User: The target is a CheW-like domain-containing protein from Neptuniibacter.

Target sequence: MEPQQVSAQLTSEPEIHTIRHGFMISSYPLMIMENVRAEIVKAPPICSIPSTPEWFAGFINHRGETAPVYDLDRYLQIVDEPKENQEWVLLIDNHPNTVGVLLRQPPNSIVDPVLQTEAVTGFPDVIQQAAGQVYEYASQQWLEVDHHRLFMALKKQF

Starting binder: QKFPFTIKIIFKMMLQLFGDEMTEEEIEEIFKKVIEEEGLNEDDPEEIFVELLESIRERLRERQ

Here is the predicted structure of the unmutated complex.
């Protein structure tokens, strides 16, 4: 009868975590929909386009592909201080539907957020019409947004 | 001051902006019409962008 060796070196099973992409527009904590691809790019060069609205930041070239970039802070007419080297672009969705959101605050990785059952109000209309579920993370409520609905609303303002 | 994008890239940009509302064929049709009516080719890509944007928005309004 061969003895069974019991090792004190038990390997923990890998923990599975849900990681969501959160971002701040002014004081509004938002997150993209689940299962939507996203990538964060720090301070990329953005080529502005004359004769377009101020809330259209322009286009970037990322990995050989262009993507439009929207400045939601300017769309909402929130007064910003110029902040060189303190900008990010959150790239959302896959080519050719990739869109970017200009961020002036560091993006957030949201780990294992807790779904909330109560609706949240008080967001700007353009955001509210694109709202999904509300989640709690780090003692804060994060509003899920459907980027298709959000950017369709902006594009109608061209 | 000069917009650095070629006409080919402008077409790609319109697909990225409006590909969920129009087919590539529709955007190409509008693009060719804009070039013909404005007498433009590659001389003023900024004006092509602006005219194409306006023409696409007009076409979308007509479909409603």
């Amino acid at each position: 009868m061969e003895p069974q060796q019991v090792s004190a070196q038990l390997t923990s099973e890998p923990e599975i975590h849900t990681i969501r992409h959160g971002f701040m527009i002014s004081s509004y904590p938002l997150m993209i929909m689940e299962n939507v691809r996203a990538e964060i790019v720090k301070a990329p060069p953005i080529c502005s386009i004359p004769s377009t609205p101020e809330w259209f930041a322009g286009f970037i070239n990322h990995r050989g592909e262009t993507a439009p970039v929207y400045d939601l802070d300017r769309y909402l007419q929130i007064v910003d201080e110029p902040k060189e080297n303190q900008e990010w672009v959150l790239l959302i969705d896959n080519h050719p539907n990739t869109v970017g959101v200009l961020l002036r605050q560091p993006p957030n990785s949201i780990v294992d957020p807790v779904l909330q059952t109560e609706a949240v109000t008080g967001f700007p209309d353009v955001i509210q019409q694109a709202a999904g579920q509300v989640y709690e993370y780090a003692s804060q409520q994060w509003l899920e947004v459907d980027h298709h609905r959000l950017f369709m609303a902006l594009k109608k303002q061209f | 001051q000069k917009f650095p994008f070629t006409i080919k890239i402008i077409f790609k940009m319109m697909l990225q902006l409006f590909g969920d509302e129009m087919t590539e064929e529709e955007i190409e049709e509008i693009f060719k019409k804009v070039i013909e009516e404005e007498g433009l080719n590659e001389d003023d890509p900024e004006e092509i962008f602006v005219e194409l944007l306006e023409s696409i928005r007009e076409r979308l309004r007509e479909r409603q």

Model: All structures and binding changes here are computed predictions, not measurements.

User: Binder loop residue E21 only grazes target M152. True or false: the E21F variant is predicted to outperform the starting design.

Model: True, by a large margin, so it becomes the running best. F21 packs against target M152, K155 and K156, and binder F18 now reaches target F158. The ring probably suits the methionine and the nonpolar stems of the lysines better than a carboxylate does.

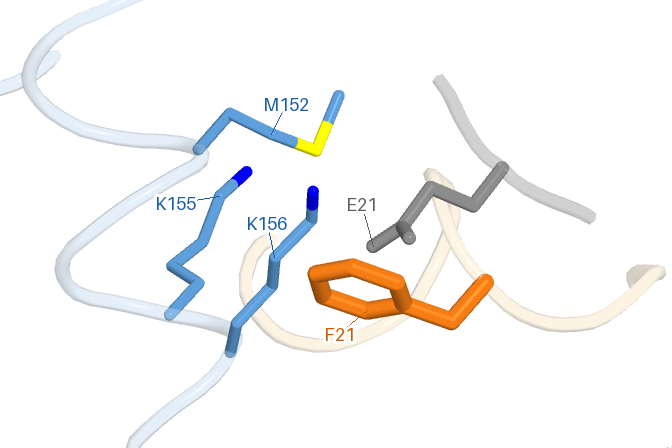
E21F beside target M152, K155 and K156, with the old side chain gray, the new one orange and target residues blue. In every panel, a dashed line is a polar contact in that particular model; the text goes by what most predictions agree on, which may be fewer bonds.

User: Binder T6 has no steady contact, and L53 in helix 3 rests on target F158. Following T6N+L53I, how does predicted binding compare with the running best?

Model: It is comparable, so neither mutation is kept. Neither N6 nor I53 holds a contact, which suggests the leucine's contact with target F158 is dispensable.

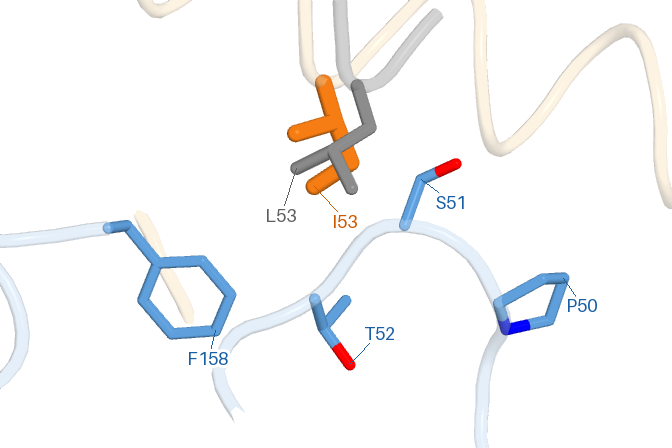
L53I with target P50, S51, T52 and F158.

User: Binder L17 in helix 1 lies against target F56, F59 and F158, and F49 in helix 3 against target I49 and F59. Which direction does predicted affinity move with L17N+F49W?

Model: Sharply downward. N17 hydrogen-bonds to target Y70 and still touches F158, but leaves F56 and F59. W49 packs on target I49 and P50 and bonds to the P50 backbone, also leaving F59. The new hydrogen bonds apparently cannot replace the aromatic packing, though either mutation could be responsible.

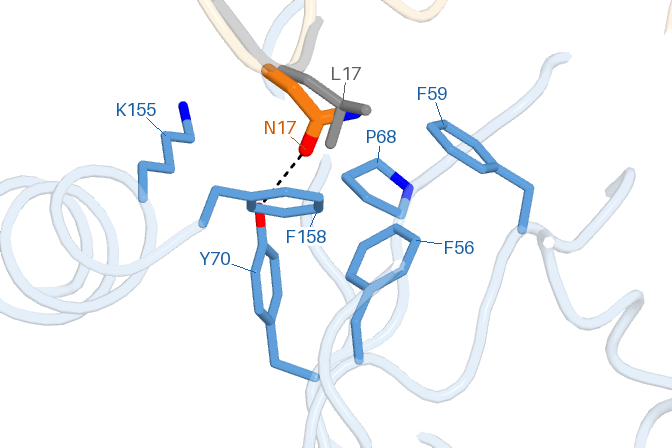
L17N with target F56, F59, P68, Y70, K155 and F158.

User: Is L17E, which changes only that leucine among the target's phenylalanines, worth pursuing for binding?

Model: No, it is predicted to bind far worse, and the model cannot place the binder with confidence. Burying a charge among aromatic rings is probably costly. Both polar replacements fit the idea that this site needs a hydrophobic side chain.

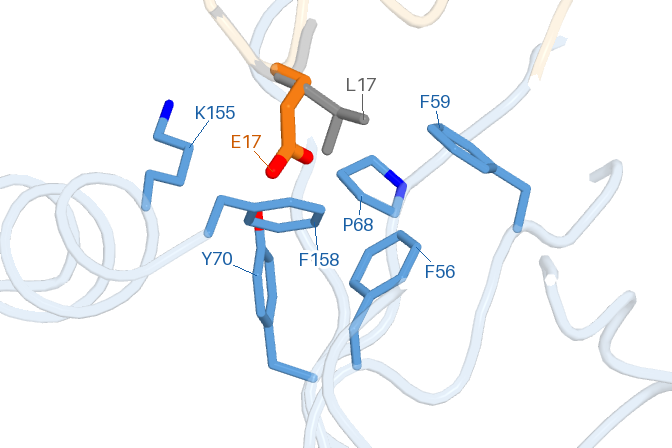
L17E, laid onto the earlier design's pose, with target F56, F59, P68, Y70, K155 and F158.

User: Binder loop residue N41 has no steady contact, while R57 in helix 3 hydrogen-bonds to the backbone of target S51 and F158. Can you tell me how predicted binding shifts, if at all, with N41D+R57T?

Model: It shifts downward. D41 makes no contact either, and T57 packs on target F158 without the hydrogen bonds. Threonine is probably too short to reach those backbone groups, although this pair does not isolate its effect.

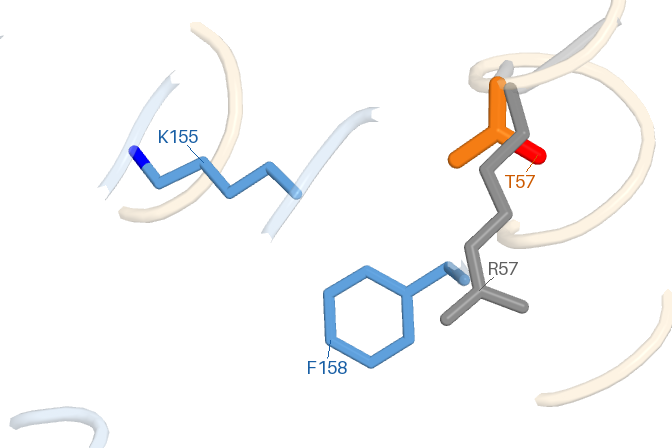
R57T, with the old binder laid onto the new pose, beside target K155 and F158.

User: True or false: N41D+L53I, changing the noncontacting asparagine and the leucine on target F158, is predicted to outperform the running best.

Model: True, and E21F+N41D+L53I becomes the running best. I53 packs on target S51, while D41 stays off the interface. The binder's N-terminal loop rearranges: F3 gains target F59, I60 and N61, as P4 loses C47 and F5 loses F59 and T66. That repacking may explain the gain, but neither mutation earns the credit alone, since each has appeared in a pair that did not help.

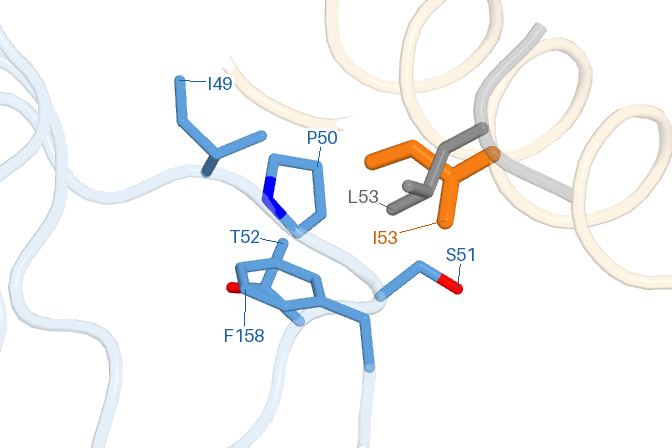
L53I with target I49, P50, S51, T52 and F158.

User: Binder K2 in that loop and S55 in helix 3 both lack steady contacts. Following K2P+S55K, how does predicted binding compare?

Model: It is about the same, so the running best stands. P2 packs on target C47 and makes a backbone hydrogen bond to N61, while K55 touches nothing steadily. Added contacts do not guarantee a better prediction.

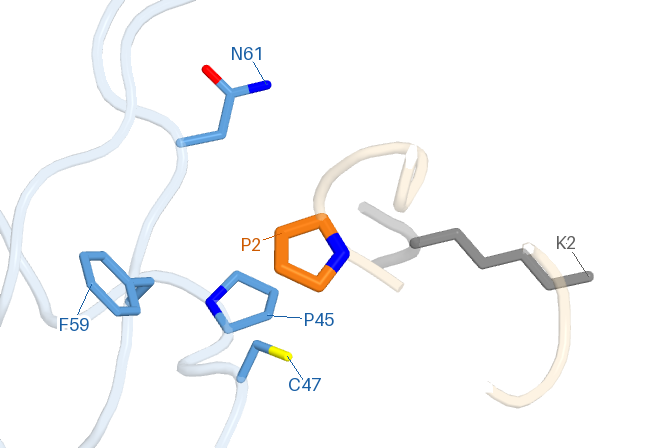
K2P with target P45, C47, F59 and N61.

User: Binder F3 packs on target C47, F59, I60, N61 and T66, and I9 in helix 1 brushes T66. Which way does predicted affinity move with F3K+I9Y?

Model: Steeply downward. Y9 packs on target T66, but K3 holds none of the phenylalanine's contacts. A flexible, charged side chain is probably a poor substitute for a ring on this surface, though the tyrosine may share the blame.

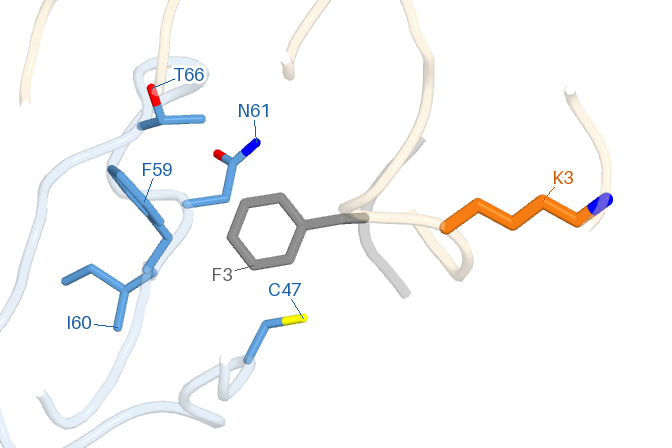
F3K with target C47, F59, I60, N61 and T66.

User: Binder loop residue D20 touches target M152 and forms a salt bridge with K155. Is D20Y worth pursuing?

Model: No, predicted binding is much worse. Y20 finds no steady partner, the pose shifts, and binder F3 loses target F59, I60 and T66. The small acid probably helps hold the binder in register. An aromatic ring suits neighboring position 21, but does not seem to suit this one.

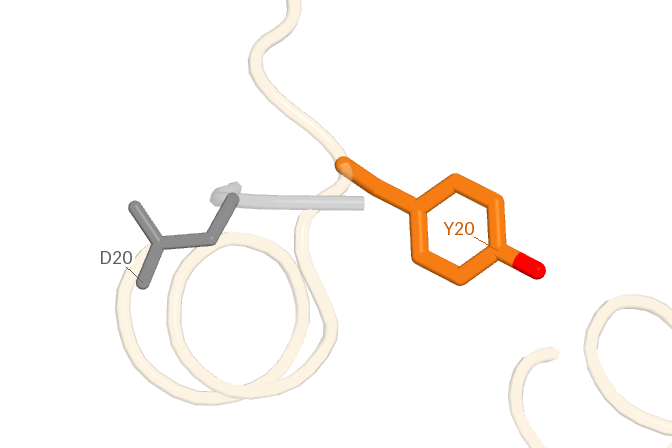
D20Y, with the old binder laid onto the new pose and no target residue close enough to draw.

User: Binder K12 in helix 1 forms a salt bridge with target E65, and E54 in helix 3 hydrogen-bonds to target S51. How does predicted binding shift, if at all, with K12N+E54Q?

Model: It doesn't shift appreciably, and the running best stays. Both interactions disappear, with nothing in their place. They may be worth little because water competes for such polar groups.

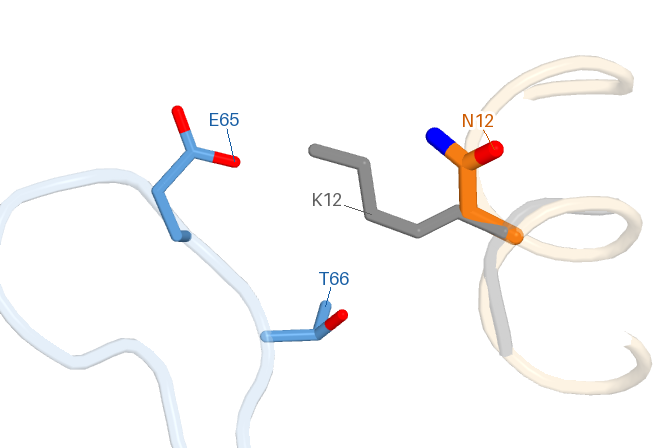
K12N with target E65 and T66.

User: True or false: E54M, replacing only the glutamate bonded to target S51, is predicted to outperform the running best.

Model: False, it underperforms badly. M54 hardly reaches target S51, and binder F3 trades target F59, I60 and N61 for I49. The missing hydrogen bond is an unlikely explanation, since glutamine loses it too. The position may prefer a polar residue, but the local contacts do not explain so large a drop.

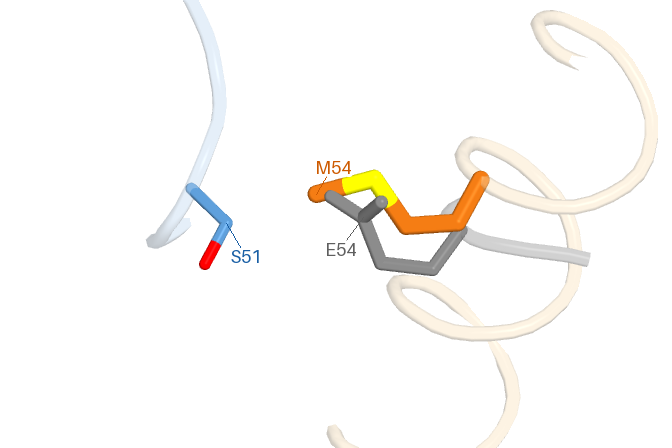
E54M with target S51.

User: Binder Q1 grazes target P45 and N61, and D20 sits against target M152 and K155. Following Q1I+D20Y, how does predicted binding compare?

Model: It is far worse. I1 only skims target C47, and Y20 again has no steady contact. The pose shifts, with binder I10 and M14 settling on target F59 while F3 loses I60, N61 and T66. D20Y does similar damage alone, so it is the likely cause.

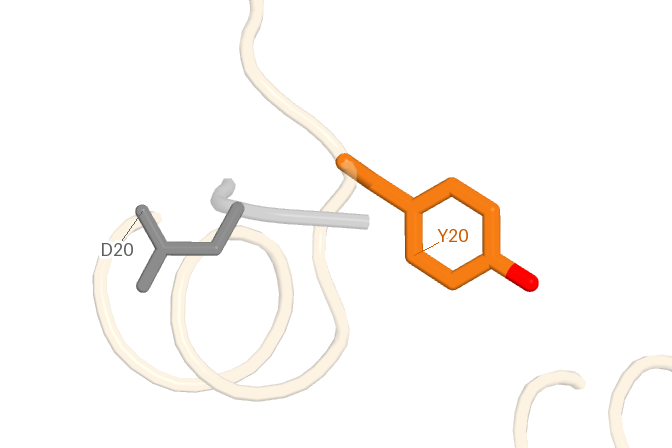
D20Y, with the old binder laid onto the new pose and no target residue within drawing range.

User: Binder Q16 in helix 1 packs on target F59 and T66 and hydrogen-bonds to T66's side chain and backbone. Binder F49 lies on target I49 and P50. Where does predicted affinity go with Q16N+F49L?

Model: It stays put, so neither mutation is kept. N16 packs on target F59 and P68, with a backbone hydrogen bond to K155. L49 retains target P50, and binder M13 picks up I49. These contacts may offset the loss of the T66 bonds and of binder K12's salt bridge.

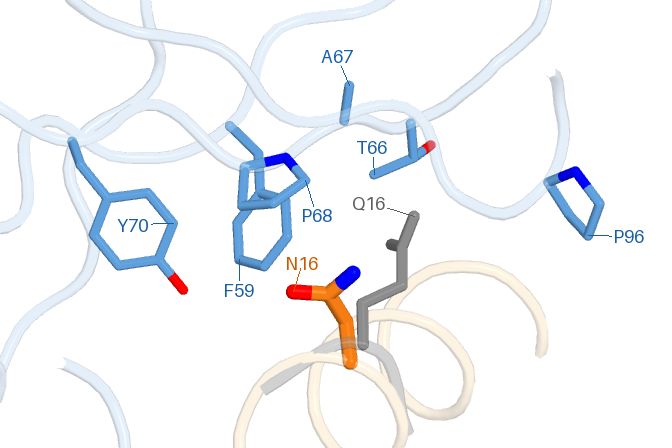
Q16N with target F59, T66, A67, P68, Y70 and P96.

User: Binder K2 has no steady contact, and nearby F5 packs on target C47. Is K2P+F5I worth pursuing?

Model: Yes, it is predicted to bind better, and both mutations join the running best. P2 packs on target P45 and C47, while I5 only brushes C47. Proline may stiffen the loop against this nonpolar patch. However, K2P gives no gain alongside S55K, so the benefit may depend on F5I.

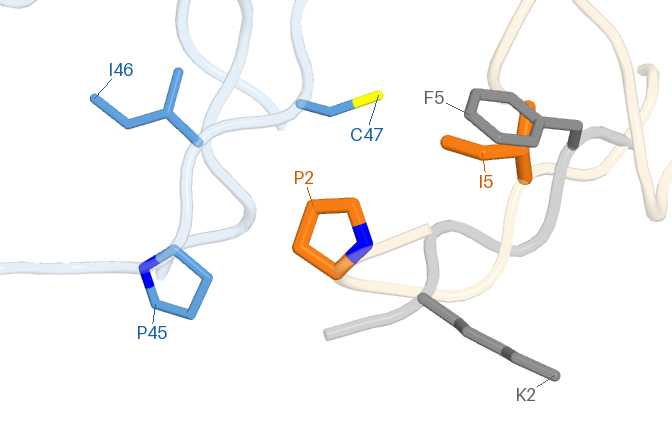
K2P and F5I with target P45, I46 and C47.

User: Binder E58 in helix 3 has no steady contact. How does predicted binding shift with E58K?

Model: It barely moves, and the running best is unchanged. K58 also stays clear of the target, though binder R57 now packs on target F158. The charge at position 58 seems to matter little.

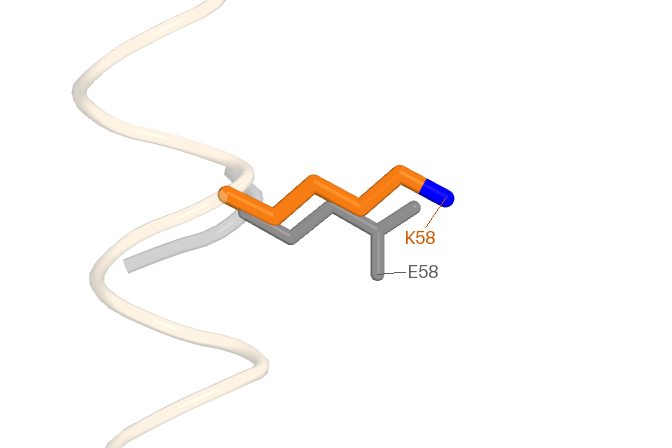
E58K, with no target residue close enough to draw.

User: Neither binder E28 in helix 2 nor the binder's own P45 in helix 3 holds a target contact. True or false: E28R+P45A is predicted to outperform the running best.

Model: False, it falls far short and adopts a different pose. Neither new residue contacts the target, so direct contacts do not explain this. Removing the proline or reversing the charge might disturb how the binder's helices sit together.

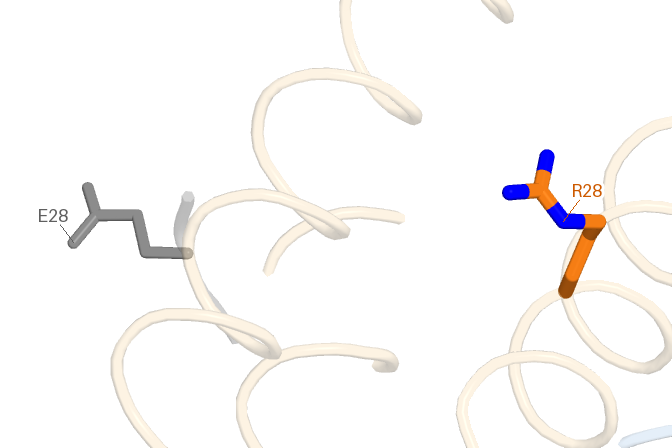
E28R, with the old binder laid onto the new pose and no target residue near enough to show.

User: Binder E25 in helix 2 and loop residue D44 also lack steady contacts. Following E25D+D44Y, how does predicted binding compare?

Model: It is comparable, so neither is adopted. Both new residues remain off the interface, which probably explains the tolerance.

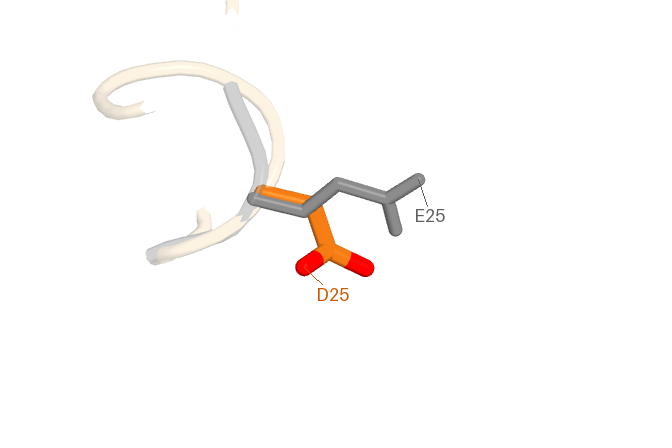
E25D, with no target residue close enough to draw.

User: Which design is best overall?

Model: K2P+F5I+E21F+N41D+L53I, which is predicted to bind far better than the start, with a confidently modelled interface.

Final binder: QPFPITIKIIFKMMLQLFGDFMTEEEIEEIFKKVIEEEGLDEDDPEEIFVELIESIRERLRERQ

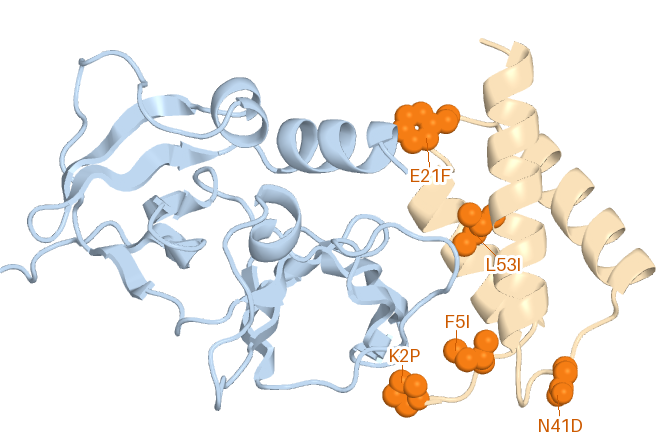
The final complex, with the target pale blue, the binder pale orange and side chains that differ from the start as orange spheres.

User: What does this target want from a binder?

Model: The predictions favor hydrophobic cover for target F56, F59 and F158, centered on binder L17 and supported by M13 and F18. Against target M152, K155 and K156, they favor an aromatic residue at binder position 21, beside a small acid at 20 that pairs with K155.

In the N-terminal loop, they favor F3 against target C47, F59, I60 and N61, with P2 and I5 taken together. Along target I49, P50 and S51, the best design uses the nonpolar binder residues F49, V50 and I53, while R57 reaches the S51 backbone. Binder K12's salt bridge and Q16's hydrogen bonds appear more negotiable.

The predictions argue against charge at binder position 17, tyrosine at 20 and methionine at 54. With less certainty, because the mutations come in pairs, they also disfavor L17N+F49W, F3K+I9Y, shortening R57, and E28R+P45A, even though that last pair lies off the interface.